Designing a minibinder against a rubrerythrin domain protein

The target is a rubrerythrin diiron-binding domain-containing protein from Oceanispirochaeta.

Target sequence: MDIFEFSIQMEHDAEELYRTLASKTQQPGIKKIFTMLADDEVKHAKAVEVLQKKQDPSAEKGSMEEVQTIFASIKNEVVDDILSKDLLSELRRARDIEKKGKEFYQEQFSKLDTEAGRKLFKSLSRQEEYHYMTVDNLIDLVERPQWWVENAEFTPMGDDYY

Starting binder: NKEDEEFIDEIIEDVANGDDEAADYVIDLGVPRELILRIVDRAIEAIADMMDEGKGLQVNRLLDFAQALLDYLQ

The two are predicted to dock like this:
């Protein structure tokens, strides 16, 4: 699997994760955020497909096995972590995927032969950073739901928040 | 050359603004394969810029355009 094939698979795996998260959440705003994140991953995959189709498939091979192994490990943990039980652990996995995606694009962009390809990978790295920050903000929100459940009746915050 | 650059810039702008016939126009002009590949490169650069600017609709238009040109070149 070359750099482009790996990138495209990575983006589609992220899309699938966000589609799953969207299907599991009942909060309309959060569901919309996951749907938008999933739609973004489709755009990212298509952009890399355009680049791949335009460019020679003889891309750099040496570091790809290590990245593929790391990503496969995360993907297996998602399946084994029983997606139906813990939204917070799902969000932490998504955040880690975005961090690793950012690092992948940042490490690989200088290996591309064209200015267009390098510019695209730099942009994709920034897009993964935006996704990372979005998921990180959702984690902060979710880590406060004990407060929201208890404050549905507008009681003072409990000691477990402080 | 400069005339090619201006042509490419105009095509990219038209696509971003919603011209869904731009790929057929380029194909029908019979321009060299090399110029088509340069147009695709410029579309990729524009996609990168518009992703940074949050212009998802324009990104989709440019993706469809670039894909149509590459399908033609196959």
């Amino acid at each position: 699997m070359d750099i482009f094939e790996f990138s495209i698979q990575m983006e589609h795996d992220a899309e699938e994760l966000y589609r799953t998260l969207a299907s599991k959440t009942q909060q309309p705003g959060i569901k919309k955020i996951f749907t938008m994140l999933a739609d973004d991953e489709v755009k990212h995959a298509k952009a890399v497909e355009v680049l791949q189709k335009k460019q020679d498939p003889s891309a750099e091979k040496g570091s790809m096995e290590e990245v593929q192994t790391i990503f496969a490990s995360i993907k297996n943990e998602v399946v084994d972590d029983i997606l139906s039980k813990d939204l917070l652990s799902e969000l932490r996995r998504a955040r880690d995927i975005e961090k690793k995606g950012k690092e992948f694009y940042q490490e690989q962009f200088s290996k591309l032969d064209t200015e267009a390809g390098r510019k695209l990978f730099k942009s994709l790295s920034r897009q993964e950073e935006y996704h990372y920050m979005t998921v990180d903000n959702l984690i902060d929100l979710v880590e406060r739901p004990q407060w929201w459940v208890e404050n549905a009746e507008f009681t003072p915050m409990g000691d477990d928040y402080y | 050359n400069k005339e090619d650059e201006e042509f490419i810039d105009e095509i990219i702008e038209d696509v971003a603004n919603g011209d869904d016939e731009a790929a057929d126009y380029v194909i029908d002009l019979g321009v060299p394969r090399e110029l088509i590949l340069r147009i695709v490169d410029r579309a990729i650069e524009a996609i990168a810029d518009m992703m940074d600017e949050g212009k998802g609709l324009q990104v989709n238009r440019l993706l469809d355009f670039a894909q149509a040109l590459l399908d033609y070149l196959q």

All structures and binding outcomes here come from computation, and none has been measured.

The first mutant changes the binder's aspartate 52 to glutamine and leucine 70 to threonine. Predicted binding falls relative to the starting design, which remains the template, the best design so far. Asp52 hydrogen-bonds to target Ser123 and forms a salt bridge with Arg126, while Leu70 rests against target Val50, Lys53 and Lys54. Glutamine lacks the charge and threonine has less nonpolar reach. Either could matter, but the mutant has no reliable pose to inspect.

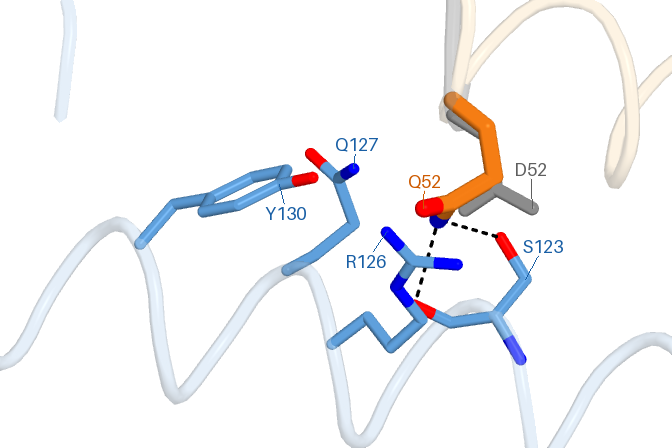
Aspartate 52 to glutamine near target Ser123, Arg126 and Gln127, with the old side chain gray, the new one orange and target residues blue. The close-ups each come from a single predicted structure, whose polar contacts are dashed; only those that persist from model to model count as bonds in the text.

Changing asparagine 60 to threonine and glutamine 67 to glutamate gives a mutant predicted to bind more tightly, and it becomes the template. Both positions lie on binder helix 4. Gln67 only grazes target Val50 and Lys53, whereas Glu67 forms a salt bridge with Lys46. Thr60 makes less contact with target Lys43 than Asn60 does. Elsewhere, binder Met51 gains target His44 and binder Ala66 loses Val50. The new charge pair is a plausible source of the gain, though it is not tested alone.

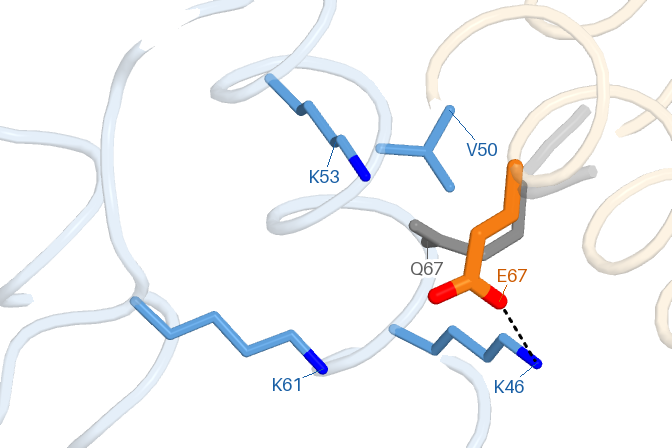
Glutamine 67 to glutamate, with target Lys46, Val50, Lys53 and Lys61.

For glutamate 45 to alanine with leucine 63 to phenylalanine, the computed verdict is much weaker binding. In the template, Glu45 on helix 3 lies against target Ala116 and Lys119, and Leu63 against target Lys46 and Ala47. Alanine gives up most of one side chain, and a rigid ring may crowd the other site. With no dependable pose, both explanations are guesses.

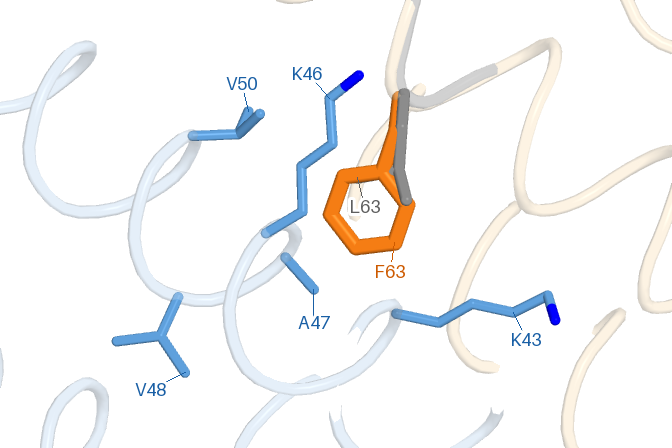
Leucine 63 to phenylalanine, overlaid on the earlier design's pose, near target Lys43, Lys46, Ala47 and Val50.

Next come glutamate 45 to proline and aspartate 52 to glutamate. Predicted affinity drops sharply, and the binder cannot be placed with confidence. Proline lacks a backbone amide hydrogen and may distort helix 3. Glutamate keeps the charge at position 52, but its extra methylene could misalign the carboxylate with target Ser123 and Arg126.

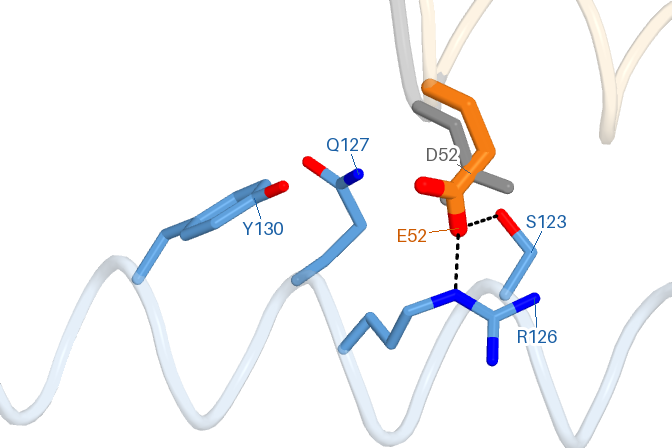
Aspartate 52 to glutamate, with target Ser123, Arg126, Gln127 and Tyr130.

According to the model, aspartate 52 to histidine with leucine 70 to glutamine moves binding far downward. Again the pose is uncertain. Histidine offers target Arg126 no negative charge, and glutamine brings a polar amide to the nonpolar surface of target Val50. These two positions have now changed together twice, so their effects cannot be separated.

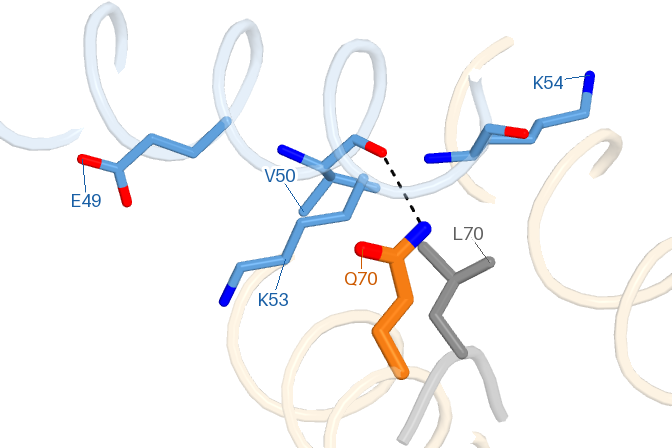
Leucine 70 to glutamine, with target Glu49, Val50, Lys53 and Lys54.

A mutant with methionine 51 to phenylalanine and leucine 63 to isoleucine is expected to bind far more tightly, and it becomes the template. Met51, on helix 3, touches target His44, Leu124 and Gln127. Phe51 keeps these contacts and the backbone hydrogen bond to Gln127, and adds Lys43, Ala47 and Leu120. Ile63 meets the same target residues as leucine, Lys46 and Ala47, and binder Ala66 regains Val50.

The gain comes even though binder Asp64 and Glu67 lose their salt bridges to target Lys46 and binder Gln74 leaves target Pro57. A broad ring filling a largely nonpolar pocket probably outweighs those losses, although Ile63 may contribute.

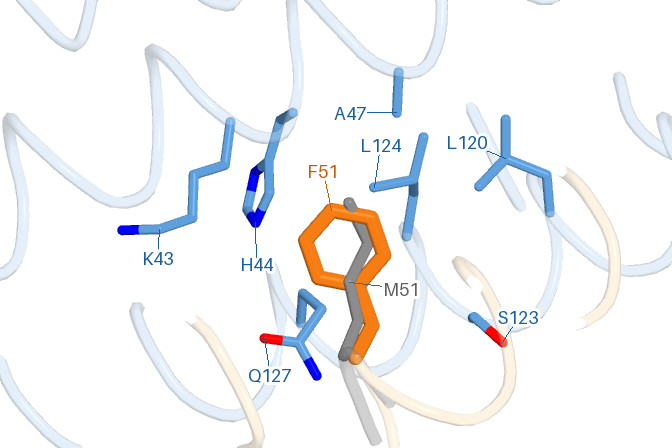
Methionine 51 to phenylalanine among target Lys43, His44, Ala47, Leu120, Leu124 and Gln127.

With phenylalanine 51 to glutamine and isoleucine 63 to glutamine, modelled binding is greatly worsened. Gln51 still holds target Gln127 and adds a hydrogen bond to Ser123, but loses the ring's other contacts. Gln63 hydrogen-bonds to the backbone of target Lys43 and stays against Lys46 while losing Ala47. Binder Ala66 loses Val50, and binder Glu67 trades an unfavorable approach to target Glu49 for salt bridges with Lys46 and Lys53. Polar contacts multiply and the prediction still declines, which suggests that nonpolar burial matters more here.

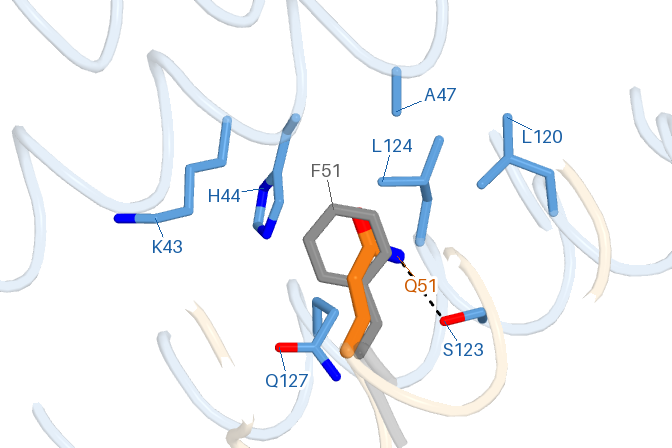
Phenylalanine 51 to glutamine among target Lys43, His44, Ala47, Leu120, Ser123 and Gln127.

The next replacements are aspartate 41 to tyrosine and isoleucine 47 to arginine. Computed affinity falls steeply, with no trustworthy pose. Binder Asp41 pairs with target Lys54 and touches Ala116, while binder Ile47 just brushes target Ala47 and Leu120. Tyrosine cannot keep the salt bridge, and arginine would bring a charge toward a nonpolar patch, where shedding its water is costly.

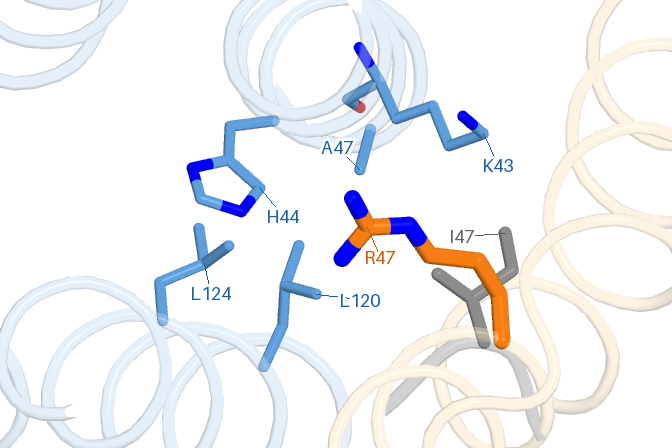
Isoleucine 47 to arginine, overlaid on the earlier design's pose, near target His44, Ala47, Leu120 and Leu124.

Per the model, asparagine 17 to aspartate with phenylalanine 65 to alanine lowers binding. Neither position contacts the target consistently, before or after. Binder Asp41 even gains packing against target Lys54, and binder Gln74 a hydrogen bond to the backbone of Pro57, so the contacts do not explain the result. Removing a large ring from helix 4 might loosen the binder's own fold.

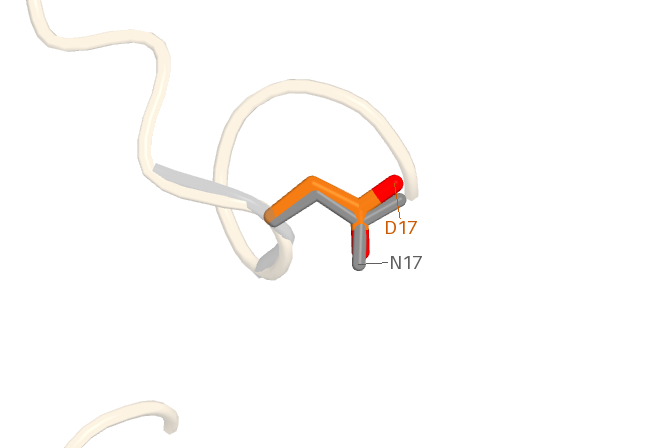
Asparagine 17 to aspartate, with no target residue near enough to draw.

Aspartate 52 to arginine with isoleucine 63 to leucine is predicted to bind much more loosely, and no convincing pose emerges. Leucine served at position 63 in earlier templates, against target Lys46 and Ala47, so suspicion falls mainly on Arg52. It would replace the attraction to target Arg126 with repulsion.

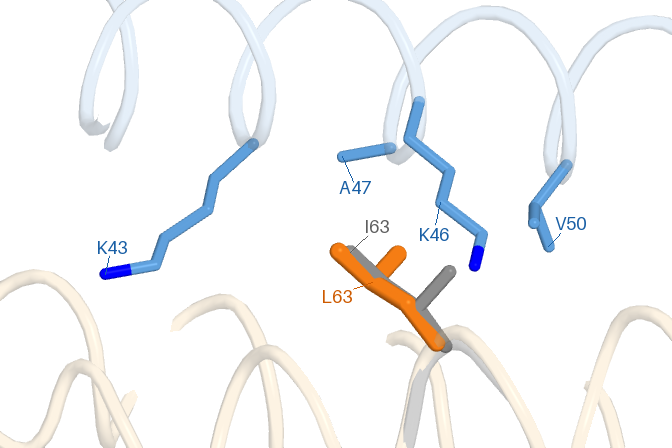
Isoleucine 63 to leucine, with target Lys43, Lys46, Ala47 and Val50.

The computed verdict on leucine 37 to phenylalanine with aspartate 41 to glutamate is a large loss of binding. Both helix 3 residues face target Lys54. Leu37 packs against it, whereas Phe37 hardly reaches it. Glu41 touches the lysine but loses the salt bridge and the contact with target Ala116. Binder Ile44 picks up Lys54, evidently without compensating. Keeping a charge does not guarantee keeping its geometry.

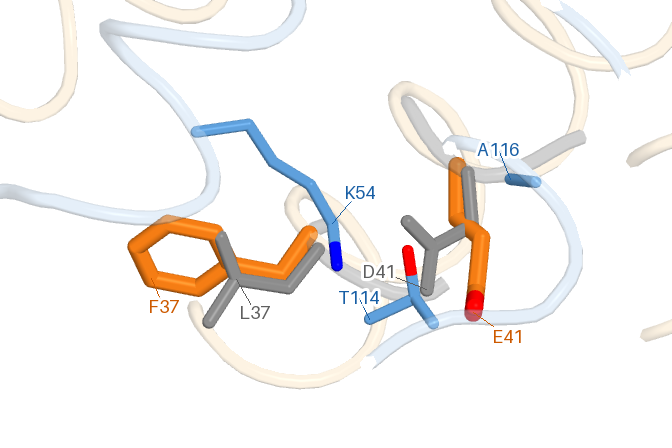
Leucine 37 to phenylalanine and aspartate 41 to glutamate, with target Lys54, Thr114 and Ala116.

Now take isoleucine 47 to methionine and leucine 57 to glutamate. Predicted affinity improves, and this mutant becomes the template. Where isoleucine only skims the surface, the longer, flexible Met47 settles against target Ala47 and Val50. Position 57 has no lasting target contact in either form. Binder Asp41 gains packing on target Lys54, and binder Val59 loses Lys43. Better filling by methionine is the likelier explanation.

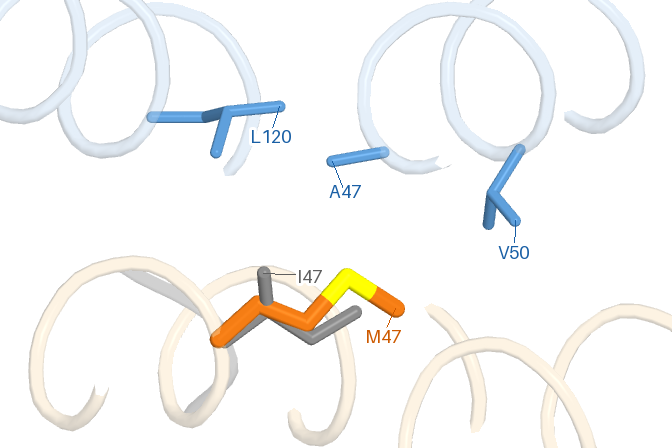
Isoleucine 47 to methionine, with target Ala47, Val50 and Leu120.

In the model, leucine 37 to glutamine with aspartate 52 to valine sends binding far downward. Gln37 still lies against target Lys54 and adds a hydrogen bond to it. Val52 loses the hydrogen bond to target Ser123 and the salt bridge with Arg126, leaving only glancing contact. The contacts therefore point to position 52 as the main cost.

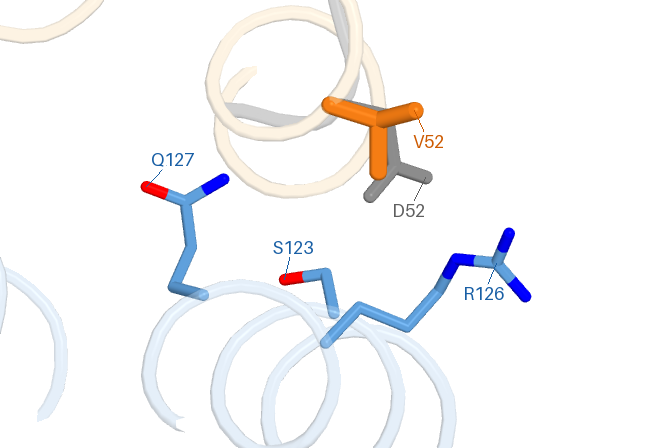
Aspartate 52 to valine, with target Ser123, Arg126 and Gln127.

A mutant carrying isoleucine 44 to leucine and glutamate 45 to tyrosine is expected to bind less tightly than the template. Ile44 spans target Val50, Leu51, Ala116 and Leu120, but Leu44 keeps only the first two. Tyr45 retains target Ala116 and Lys119 and adds packing and a hydrogen bond with Glu115. Leucine's different branching may fit less well, and tyrosine also removes a negative charge near Lys119.

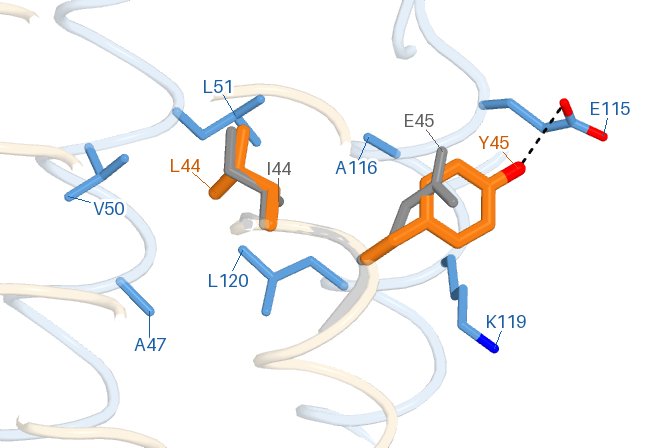
Isoleucine 44 to leucine and glutamate 45 to tyrosine, near target Val50, Leu51, Glu115, Ala116, Lys119 and Leu120.

For methionine 47 to isoleucine with alanine 68 to glutamine, the modelled verdict is weaker binding. Ile47 gives up methionine's packing on target Ala47 and Val50 and returns to a light touch, while binder Val59 regains Lys43. Position 68 stays clear of the target. Since Glu57 is still present, this reversal supports a role for Met47, although Gln68 could also have an effect.

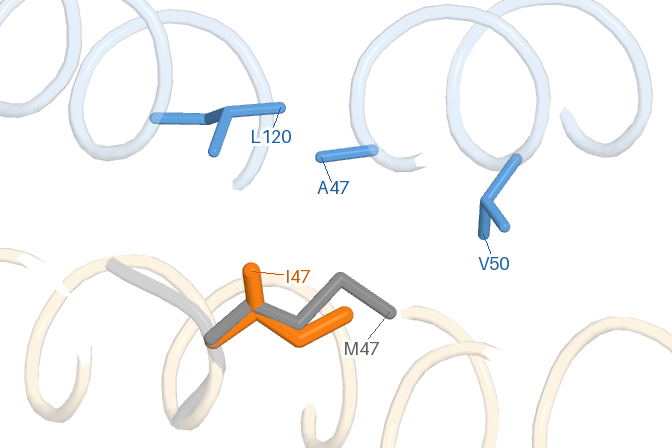
Methionine 47 to isoleucine, with target Ala47, Val50 and Leu120.

The next mutant has alanine 48 to tryptophan and threonine 60 to glutamate. Predicted affinity is greatly reduced, and the pose is unreliable. Binder Ala48 sits close against target Lys119 and Leu120, with a backbone hydrogen bond to Ser123, so there is probably no room for tryptophan. Thr60 scarcely meets target Lys43, making it the less obvious suspect.

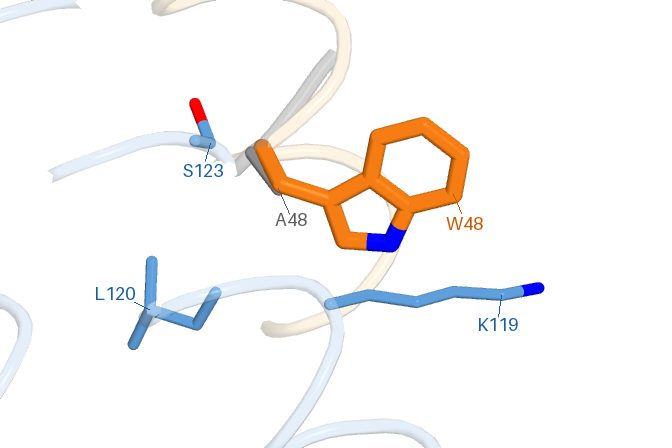
Alanine 48 to tryptophan, with target Lys119, Leu120 and Ser123.

By the model's account, aspartate 49 to glutamate with isoleucine 63 to arginine moves binding far downward, with no credible pose. Binder Asp49 forms a salt bridge with target Lys119, which a longer side chain might disturb. Arg63 would put a positive charge beside target Lys43 and Lys46, in place of nonpolar packing on Lys46 and Ala47.

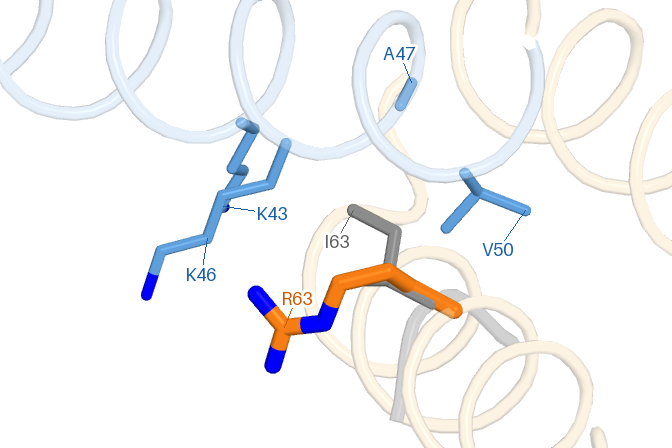
Isoleucine 63 to arginine, with target Lys43, Lys46, Ala47 and Val50.

The best design overall is the twelfth mutant, which carries Met47, Phe51, Glu57, Thr60, Ile63 and Glu67. It is predicted to bind far better than the starting design, with a confidently modelled interface.

Final binder: NKEDEEFIDEIIEDVANGDDEAADYVIDLGVPRELILRIVDRAIEAMADMFDEGKGEQVTRLIDFAEALLDYLQ

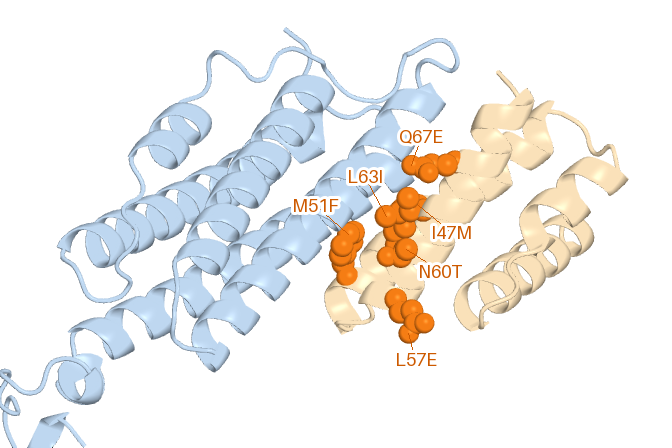
The final complex, with the target pale blue, the binder pale orange and side chains that differ from the start as orange spheres.

The predictions favor a binder whose helices 3 and 4 present a close-fitting nonpolar center to target Ala47, Val50, Leu51, Leu120 and Leu124. On the binder, that means isoleucine at 44, methionine at 47, a small alanine at 48, phenylalanine at 51 and isoleucine at 63, with leucines at 37 and 70 lying against target lysines.

Around this center they favor short acidic side chains: binder Asp41 for target Lys54, Asp49 for Lys119, and Asp52 for Ser123 and Arg126. Every mutant that replaces Asp52 is predicted to bind worse. Binder Glu45 rests on target Lys119 and Asp71 pairs with Lys53, while Glu67 is less certain, since it ends up near the like-charged target Glu49.

The predictions disfavor polar or positive groups in the center, bulk at 48, proline in helix 3, longer acids in place of the aspartates, and possibly the removal of Phe65. Because all replacements come in pairs, each of these preferences is an inference.